Side-chain replacements in a minibinder against a DUF3562 domain-containing protein

Target, a DUF3562 domain-containing protein: MEDTEKHDTIAKVSDLLAARYPDAPRPLVVRVVTEEYETLDAGRIRTYIPTLVEHGARNKLHREFARRNRET

Starting minibinder: SKKREKAKKKLLKKLKRLKKKAKDKDIISVIDRLIALLKRVGDDELVEILKNMANIIQNTPPKDVDKKLKEYNKEFEKRIIASN

Co-folded model of the target and the binder:
């Protein structure tokens, strides 16, 4: 059985960030959120993870899209 | 700033003390993750988030920590949605 809580968290945070970064491809948003989640997933207590995943993934998406938007 | 560095140092000391007192492996794992994040980031927002989570761990019986962190996350999510 797959971990339903993990998938629900990734989907929810991905939806929030996709709305904030409409230029980001959805697969990229999902990948960044998933990678952040897996960095934090260290035990049975997982309820702190969504706040930190949103914060970390948001910073990473901002950095990546700021670089992609640079001219010359 | 000097004020932010003092807050980070104080929070790091609190987290280390909480880790030494903790007996639940899952709570120790959370504390270790918070310590790692605190050491790497100079972001004021992240420091405030980590401070709030440390306060929950300090003031909440181990059996209820997961539930209290869930409540904190719901409040944070409401703020994100409202800011959109």
């Amino acid at each position: 059985m797959e971990d339903t809580e993990k998938h629900d968290t990734i989907a929810k945070v991905s939806d929030l960030l996709a709305a904030r970064y409409p230029d980001a491809p959805r697969p990229l948003v999902v990948r960044v959120v998933t990678e952040e989640y897996e960095t934090l997933d260290a035990g049975r207590i997982r309820t702190y993870i969504p706040t930190l995943v949103e914060h970390g993934a948001r910073n990473k998406l901002h950095r990546e899209f700021a670089r992609r938007n640079r001219e010359t | 700033s000097k004020k932010r560095e003092k807050a980070k140092k104080k929070l790091l000391k609190k987290l280390k003390r909480l880790k030494k007192k903790a007996k639940d492996k899952d709570i120790i794992s959370v504390i270790d993750r918070l310590i790692a994040l605190l050491k790497r980031v100079g972001d004021d927002e992240l420091v405030e988030i980590l401070k709030n989570m440390a306060n929950i761990i300090q003031n909440t019986p181990p059996k209820d920590v997961d539930k209290k962190l869930k409540e904190y996350n719901k409040e944070f999510e409401k703020r994100i949605i409202a800011s959109n």

All structures and binding effects described here were computed, and none was measured.

The first mutant, Arg33→Met in binder helix 2, was predicted to impair binding severely. Arginine had lain against target Thr39, Leu40 and Tyr48 and hydrogen-bonded to the Thr39 backbone. Methionine cannot donate that bond, a possible cause, although the mutant could not be placed reliably on the target. The starting design remained the reference, the best design so far and the basis for the next mutant.

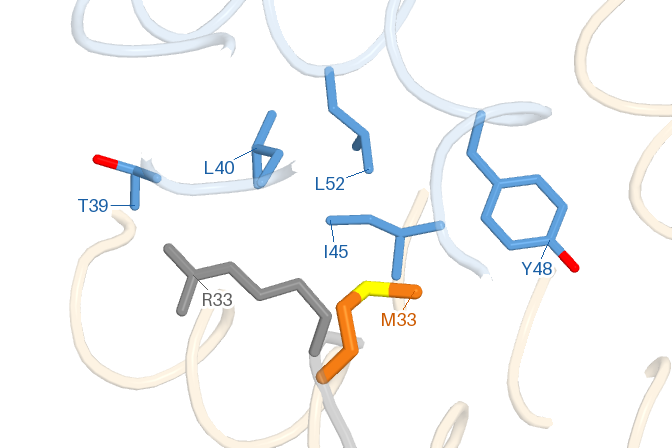
Binder Arg33→Met, with the old side chain gray, the new one orange, and target Thr39, Leu40 and Tyr48 blue. In every panel, a dashed line is a polar contact in that particular model; the text follows the consensus of the predictions, so the two can differ.

Phe76→Tyr, in binder helix 4, was predicted to improve binding greatly. Phenylalanine had rested on target Thr51. Tyrosine kept that contact, also met target Glu54, and hydrogen-bonded to Glu54 and Arg58. A hydroxyl can both donate and accept, which probably suited this oppositely charged pair. The mutant became the reference.

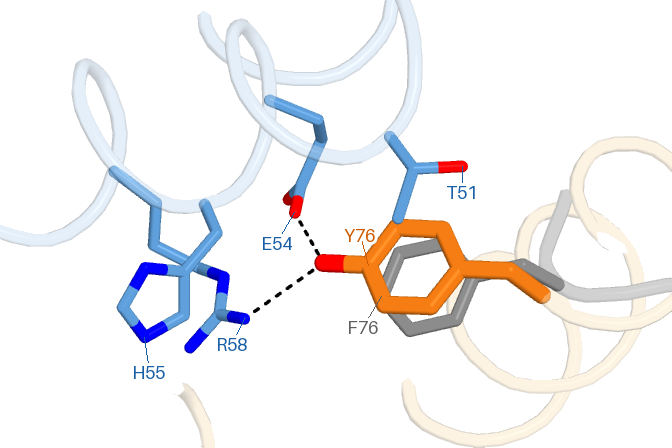
Binder Phe76→Tyr with target Thr51, Glu54 and Arg58.

At the same position, Tyr76→Ala was predicted to be harmful. Alanine made no lasting contact with the target, presumably being too short to replace either the ring's packing or the hydroxyl's bonds. Tyr76 was kept.

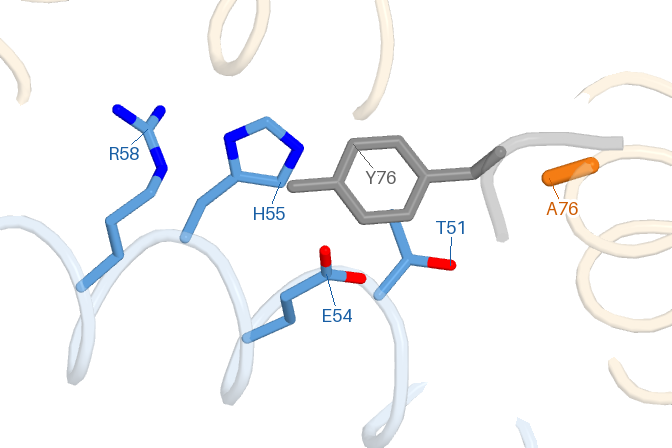
Binder Tyr76→Ala with target Thr51, Glu54 and Arg58.

Leu46→Gly, in binder helix 3, was predicted to be helpful. Leucine had leaned on target His55, whereas glycine hydrogen-bonded to it through the backbone, and binder Leu50 now reached target Leu52. Glycine usually destabilizes a helix, but removing the side chain may have allowed a closer approach here. Gly46 was carried forward.

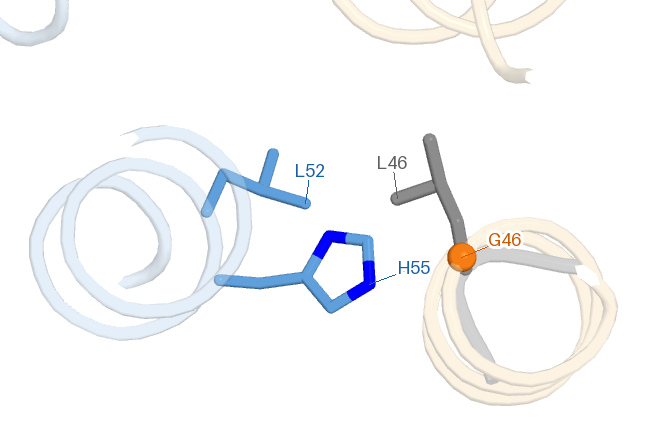
Binder Leu46→Gly beside target Leu52 and His55.

Predicted binding changed little with Asn73→Ser in binder helix 4. Asparagine had touched target Pro50 and hydrogen-bonded to Thr51. Serine gave up Pro50 but preserved the Thr51 bond and added one to the target's Thr47 backbone, apparently an even trade. The reference kept Asn73.

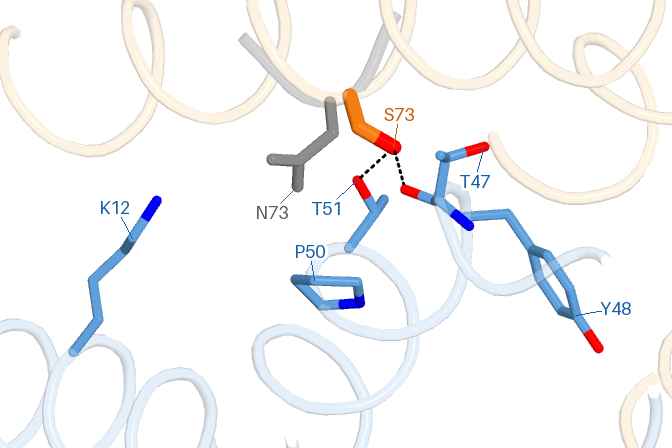
Binder Asn73→Ser near target Thr47, Pro50 and Thr51.

A turn further along, Glu77→Met was predicted to improve binding. Glutamate had formed a salt bridge with target Lys12, while methionine settled against target Pro50 instead. Exposed salt bridges often contribute little because water competes for the charges, so covering the nonpolar proline ring may have been worth more. This mutant became the reference.

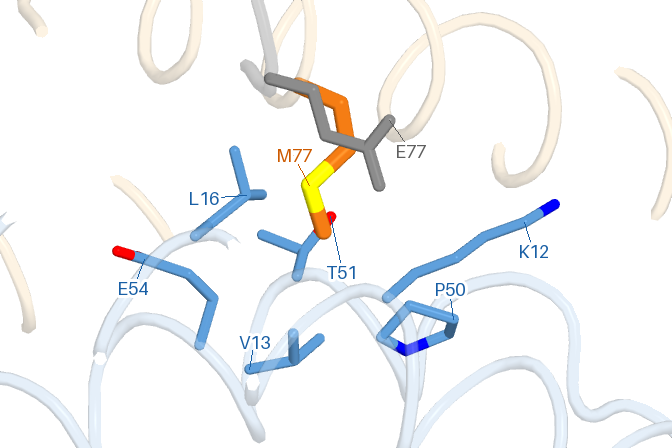
Binder Glu77→Met with target Lys12 and Pro50.

Lys25→Tyr, in binder helix 2, was predicted to be very harmful and was not kept. Lysine had made no persistent contact with the target, and the mutant yielded no dependable model of the complex. The contacts did not explain this result.

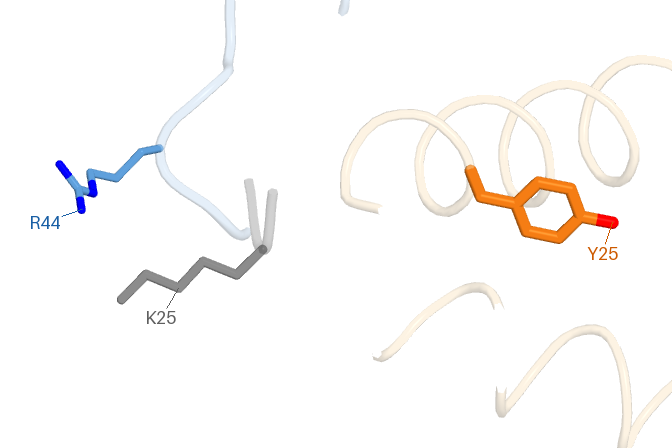
Binder Lys25→Tyr, overlaid on the reference's pose, near target Arg44.

Returning to the starting residue with Tyr76→Phe was predicted to impair binding. The ring still lay against target Thr51 and Glu54, but the hydrogen bonds to Glu54 and Arg58 were gone. Since these side chains differ only by a hydroxyl, the comparison pointed to its bonds as tyrosine's advantage. Tyr76 stayed.

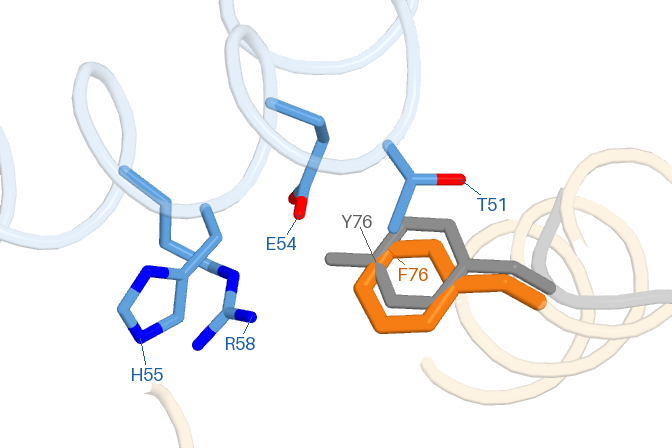
Binder Tyr76→Phe with target Thr51, Glu54 and Arg58.

Ile80→Val, in binder helix 4, was predicted to be harmless but brought no clear gain. Both branched side chains touched target Glu54, suggesting that isoleucine's extra carbon mattered little. The reference was unchanged.

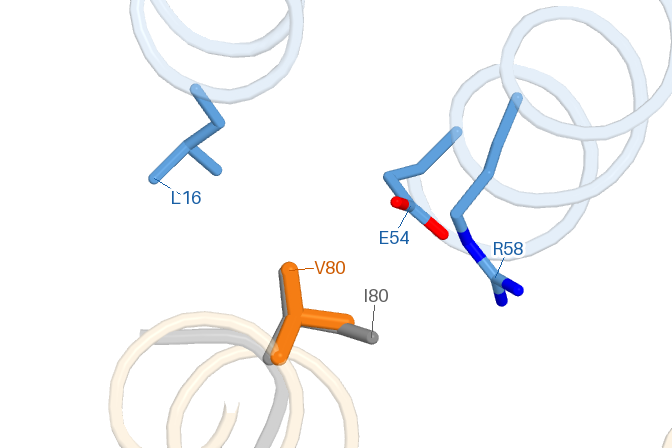
Binder Ile80→Val among target Leu16, Glu54 and Arg58.

In the same helix, Leu69→Phe was predicted to be neutral. Leucine had contacted target Tyr48, and the larger ring reached Ile45 and Thr47 as well. There seemed to be room for it, but broader contact did not translate into better predicted binding, and Leu69 remained.

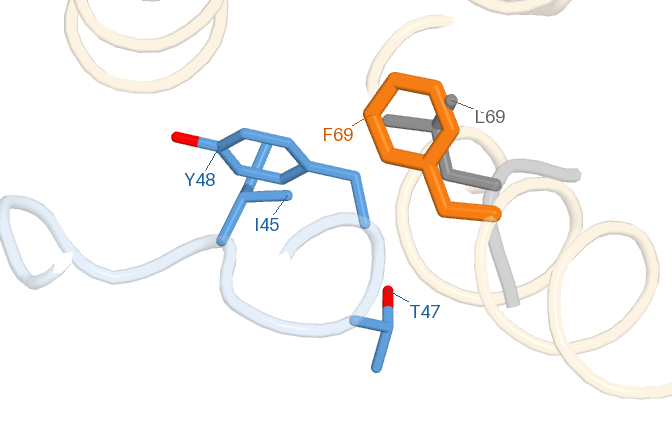
Binder Leu69→Phe with target Ile45, Thr47 and Tyr48.

Asp66→Thr, earlier in binder helix 4, left predicted binding about where it was. Aspartate had touched target Ile45 and bonded to Thr47 through both side chain and backbone. Threonine rested against Thr47 and retained the backbone hydrogen bond, which may have been the more important link to this target loop. Asp66 was kept.

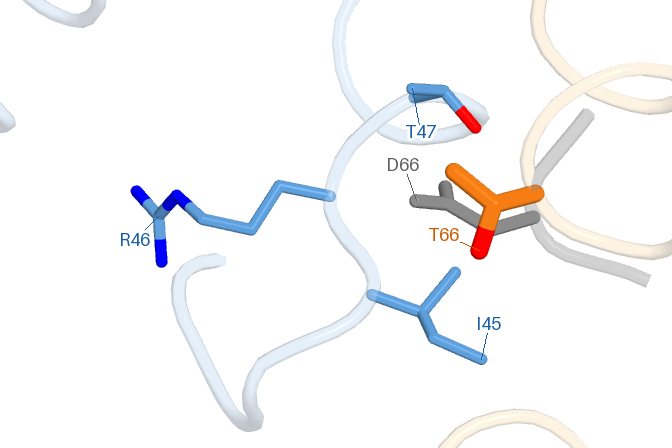
Binder Asp66→Thr beside target Ile45 and Thr47.

The replacement Ile80→Lys was predicted to be harmful. Lysine kept the contact with target Glu54 and extended to Leu16, but brought its positive charge close to target Arg20 and Arg58. Repulsion probably outweighed the added packing, and the reference stood.

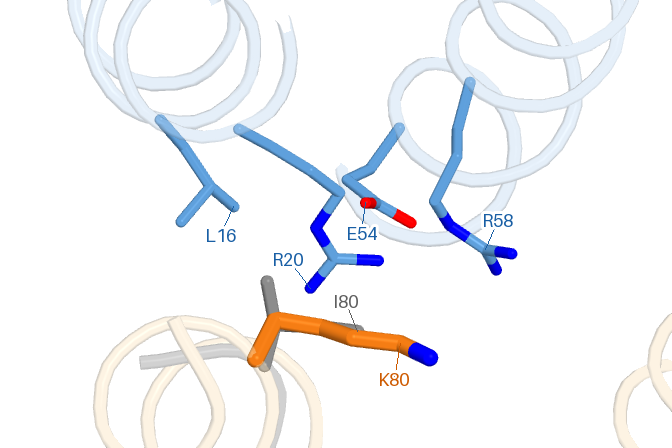
Binder Ile80→Lys among target Leu16, Arg20, Glu54 and Arg58.

Asn73→Gln was predicted to impair binding and was set aside. Glutamine still touched target Pro50 but lost asparagine's hydrogen bonds to the side chain and backbone of Thr51. Serine had stayed bonded to Thr51 and been tolerated, so the longer glutamine likely carried its amide out of position.

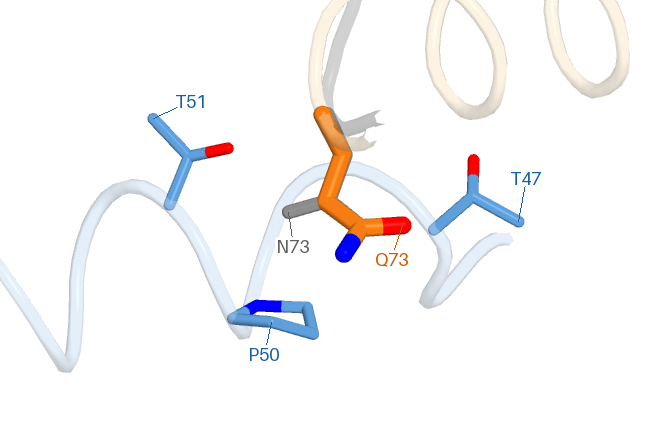
Binder Asn73→Gln near target Pro50 and Thr51.

In binder helix 2, Leu37→Lys was predicted to be helpful. Leucine's nonpolar contacts with target Leu40 and Leu52 gave way to a salt bridge with target Glu36, and binder Arg40 gained a hydrogen bond to target Thr39. Reaching a polar partner beside the nonpolar patch apparently more than repaid the lost packing. Lys37 entered the reference.

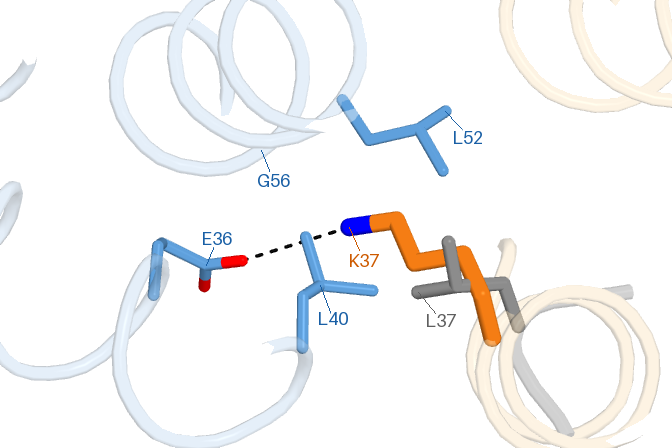
Binder Leu37→Lys with target Glu36, Leu40 and Leu52.

Met53→Trp, in binder helix 3, was predicted to impair binding sharply. Both residues met target Tyr48, Thr51 and Leu52, so the contact partners alone did not explain the loss. A flexible methionine may have fitted this surface in a way that the bulky, rigid indole could not. Met53 was retained.

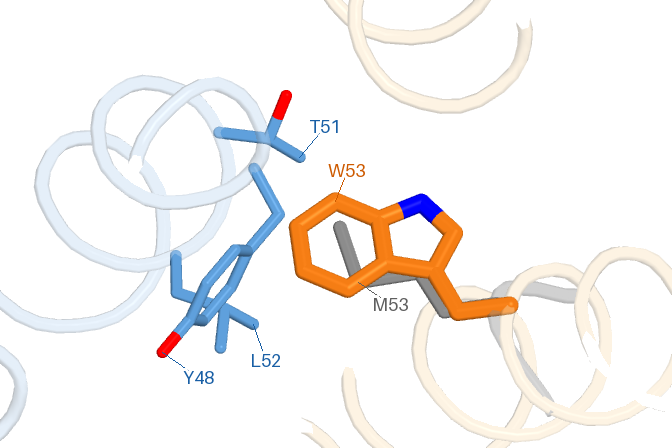
Binder Met53→Trp against target Tyr48, Thr51 and Leu52.

Arg40→Leu, in binder helix 2, was predicted to make little difference. Arginine's hydrogen bond to target Thr39 disappeared, and leucine found no stable partner. That bond therefore seemed dispensable, and an unlikely source of the earlier gain from Lys37. The reference kept Arg40.

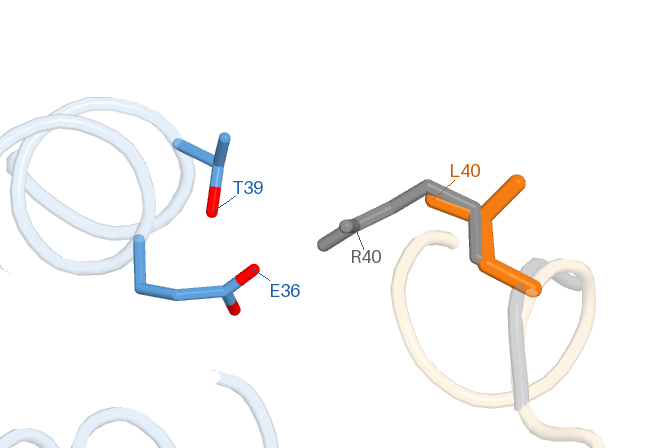
Binder Arg40→Leu near target Glu36 and Thr39.

The Lys37→Tyr mutant was predicted to bind about as well as the reference. It lost the salt bridge to target Glu36, but lay along target Leu52, His55 and Gly56, hydrogen-bonding to His55 and the Gly56 backbone. Lysine and tyrosine may thus have offered different routes to a polar interaction that leucine could not make. Lys37 stayed.

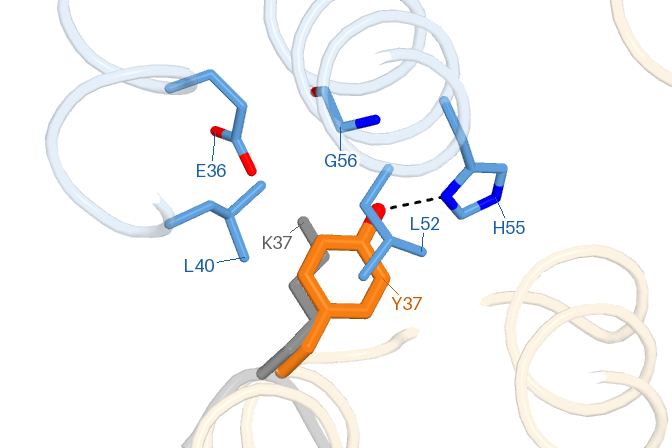
Binder Lys37→Tyr with target Glu36, Leu52, His55 and Gly56.

Ile80→Asp was predicted to be harmful. Where isoleucine had simply touched target Glu54, aspartate formed salt bridges with target Arg20 and Arg58 but sat near the negative charge of Glu54. Together with the lysine mutant, this suggested that either charge met repulsion in such a mixed patch. Ile80 was kept.

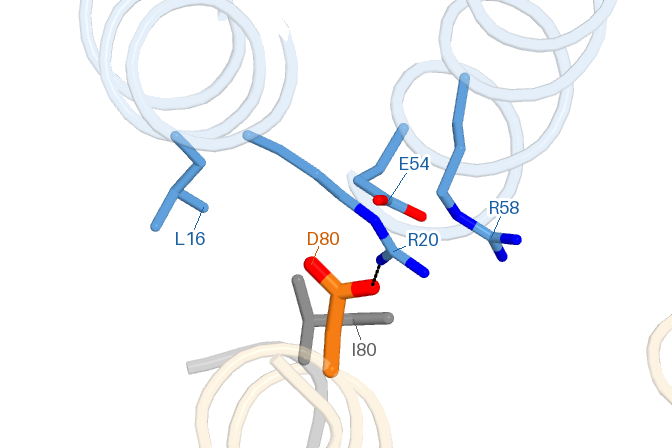
Binder Ile80→Asp among target Arg20, Glu54 and Arg58.

The best design overall combined Leu37→Lys, Leu46→Gly, Phe76→Tyr and Glu77→Met. It was predicted to bind far better than the start, with a confidently modelled interface.

Its sequence: SKKREKAKKKLLKKLKRLKKKAKDKDIISVIDRLIAKLKRVGDDEGVEILKNMANIIQNTPPKDVDKKLKEYNKEYMKRIIASN

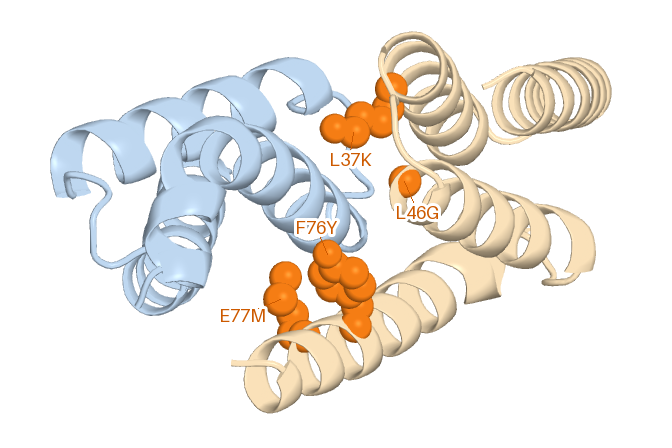
The final complex, with the target pale blue, the binder pale orange and the side chains that differ from the start as orange spheres.

Against this target, the predictions favored a binder that covered the surface around target Tyr48, Pro50 and Leu52 and placed polar bonds around it. Flexible, nonpolar methionines suited binder positions 53 and 77, and binder Arg33 lay across target Leu40 and Tyr48. The largest gain came from tyrosine at binder position 76, bonded to target Glu54 and Arg58. Elsewhere on the binder, they favored a short polar residue at 73 to bond with target Thr51, glycine at 46 beside target His55, lysine or tyrosine at 37, and an uncharged, branched residue at 80.

Binder positions 40, 66 and 69 tolerated the replacements tried. The changes to avoid, according to the predictions, were removing the hydroxyl at 76, lengthening the amide at 73, placing either charge at 80, and introducing tryptophan at 53, methionine at 33 or tyrosine at 25.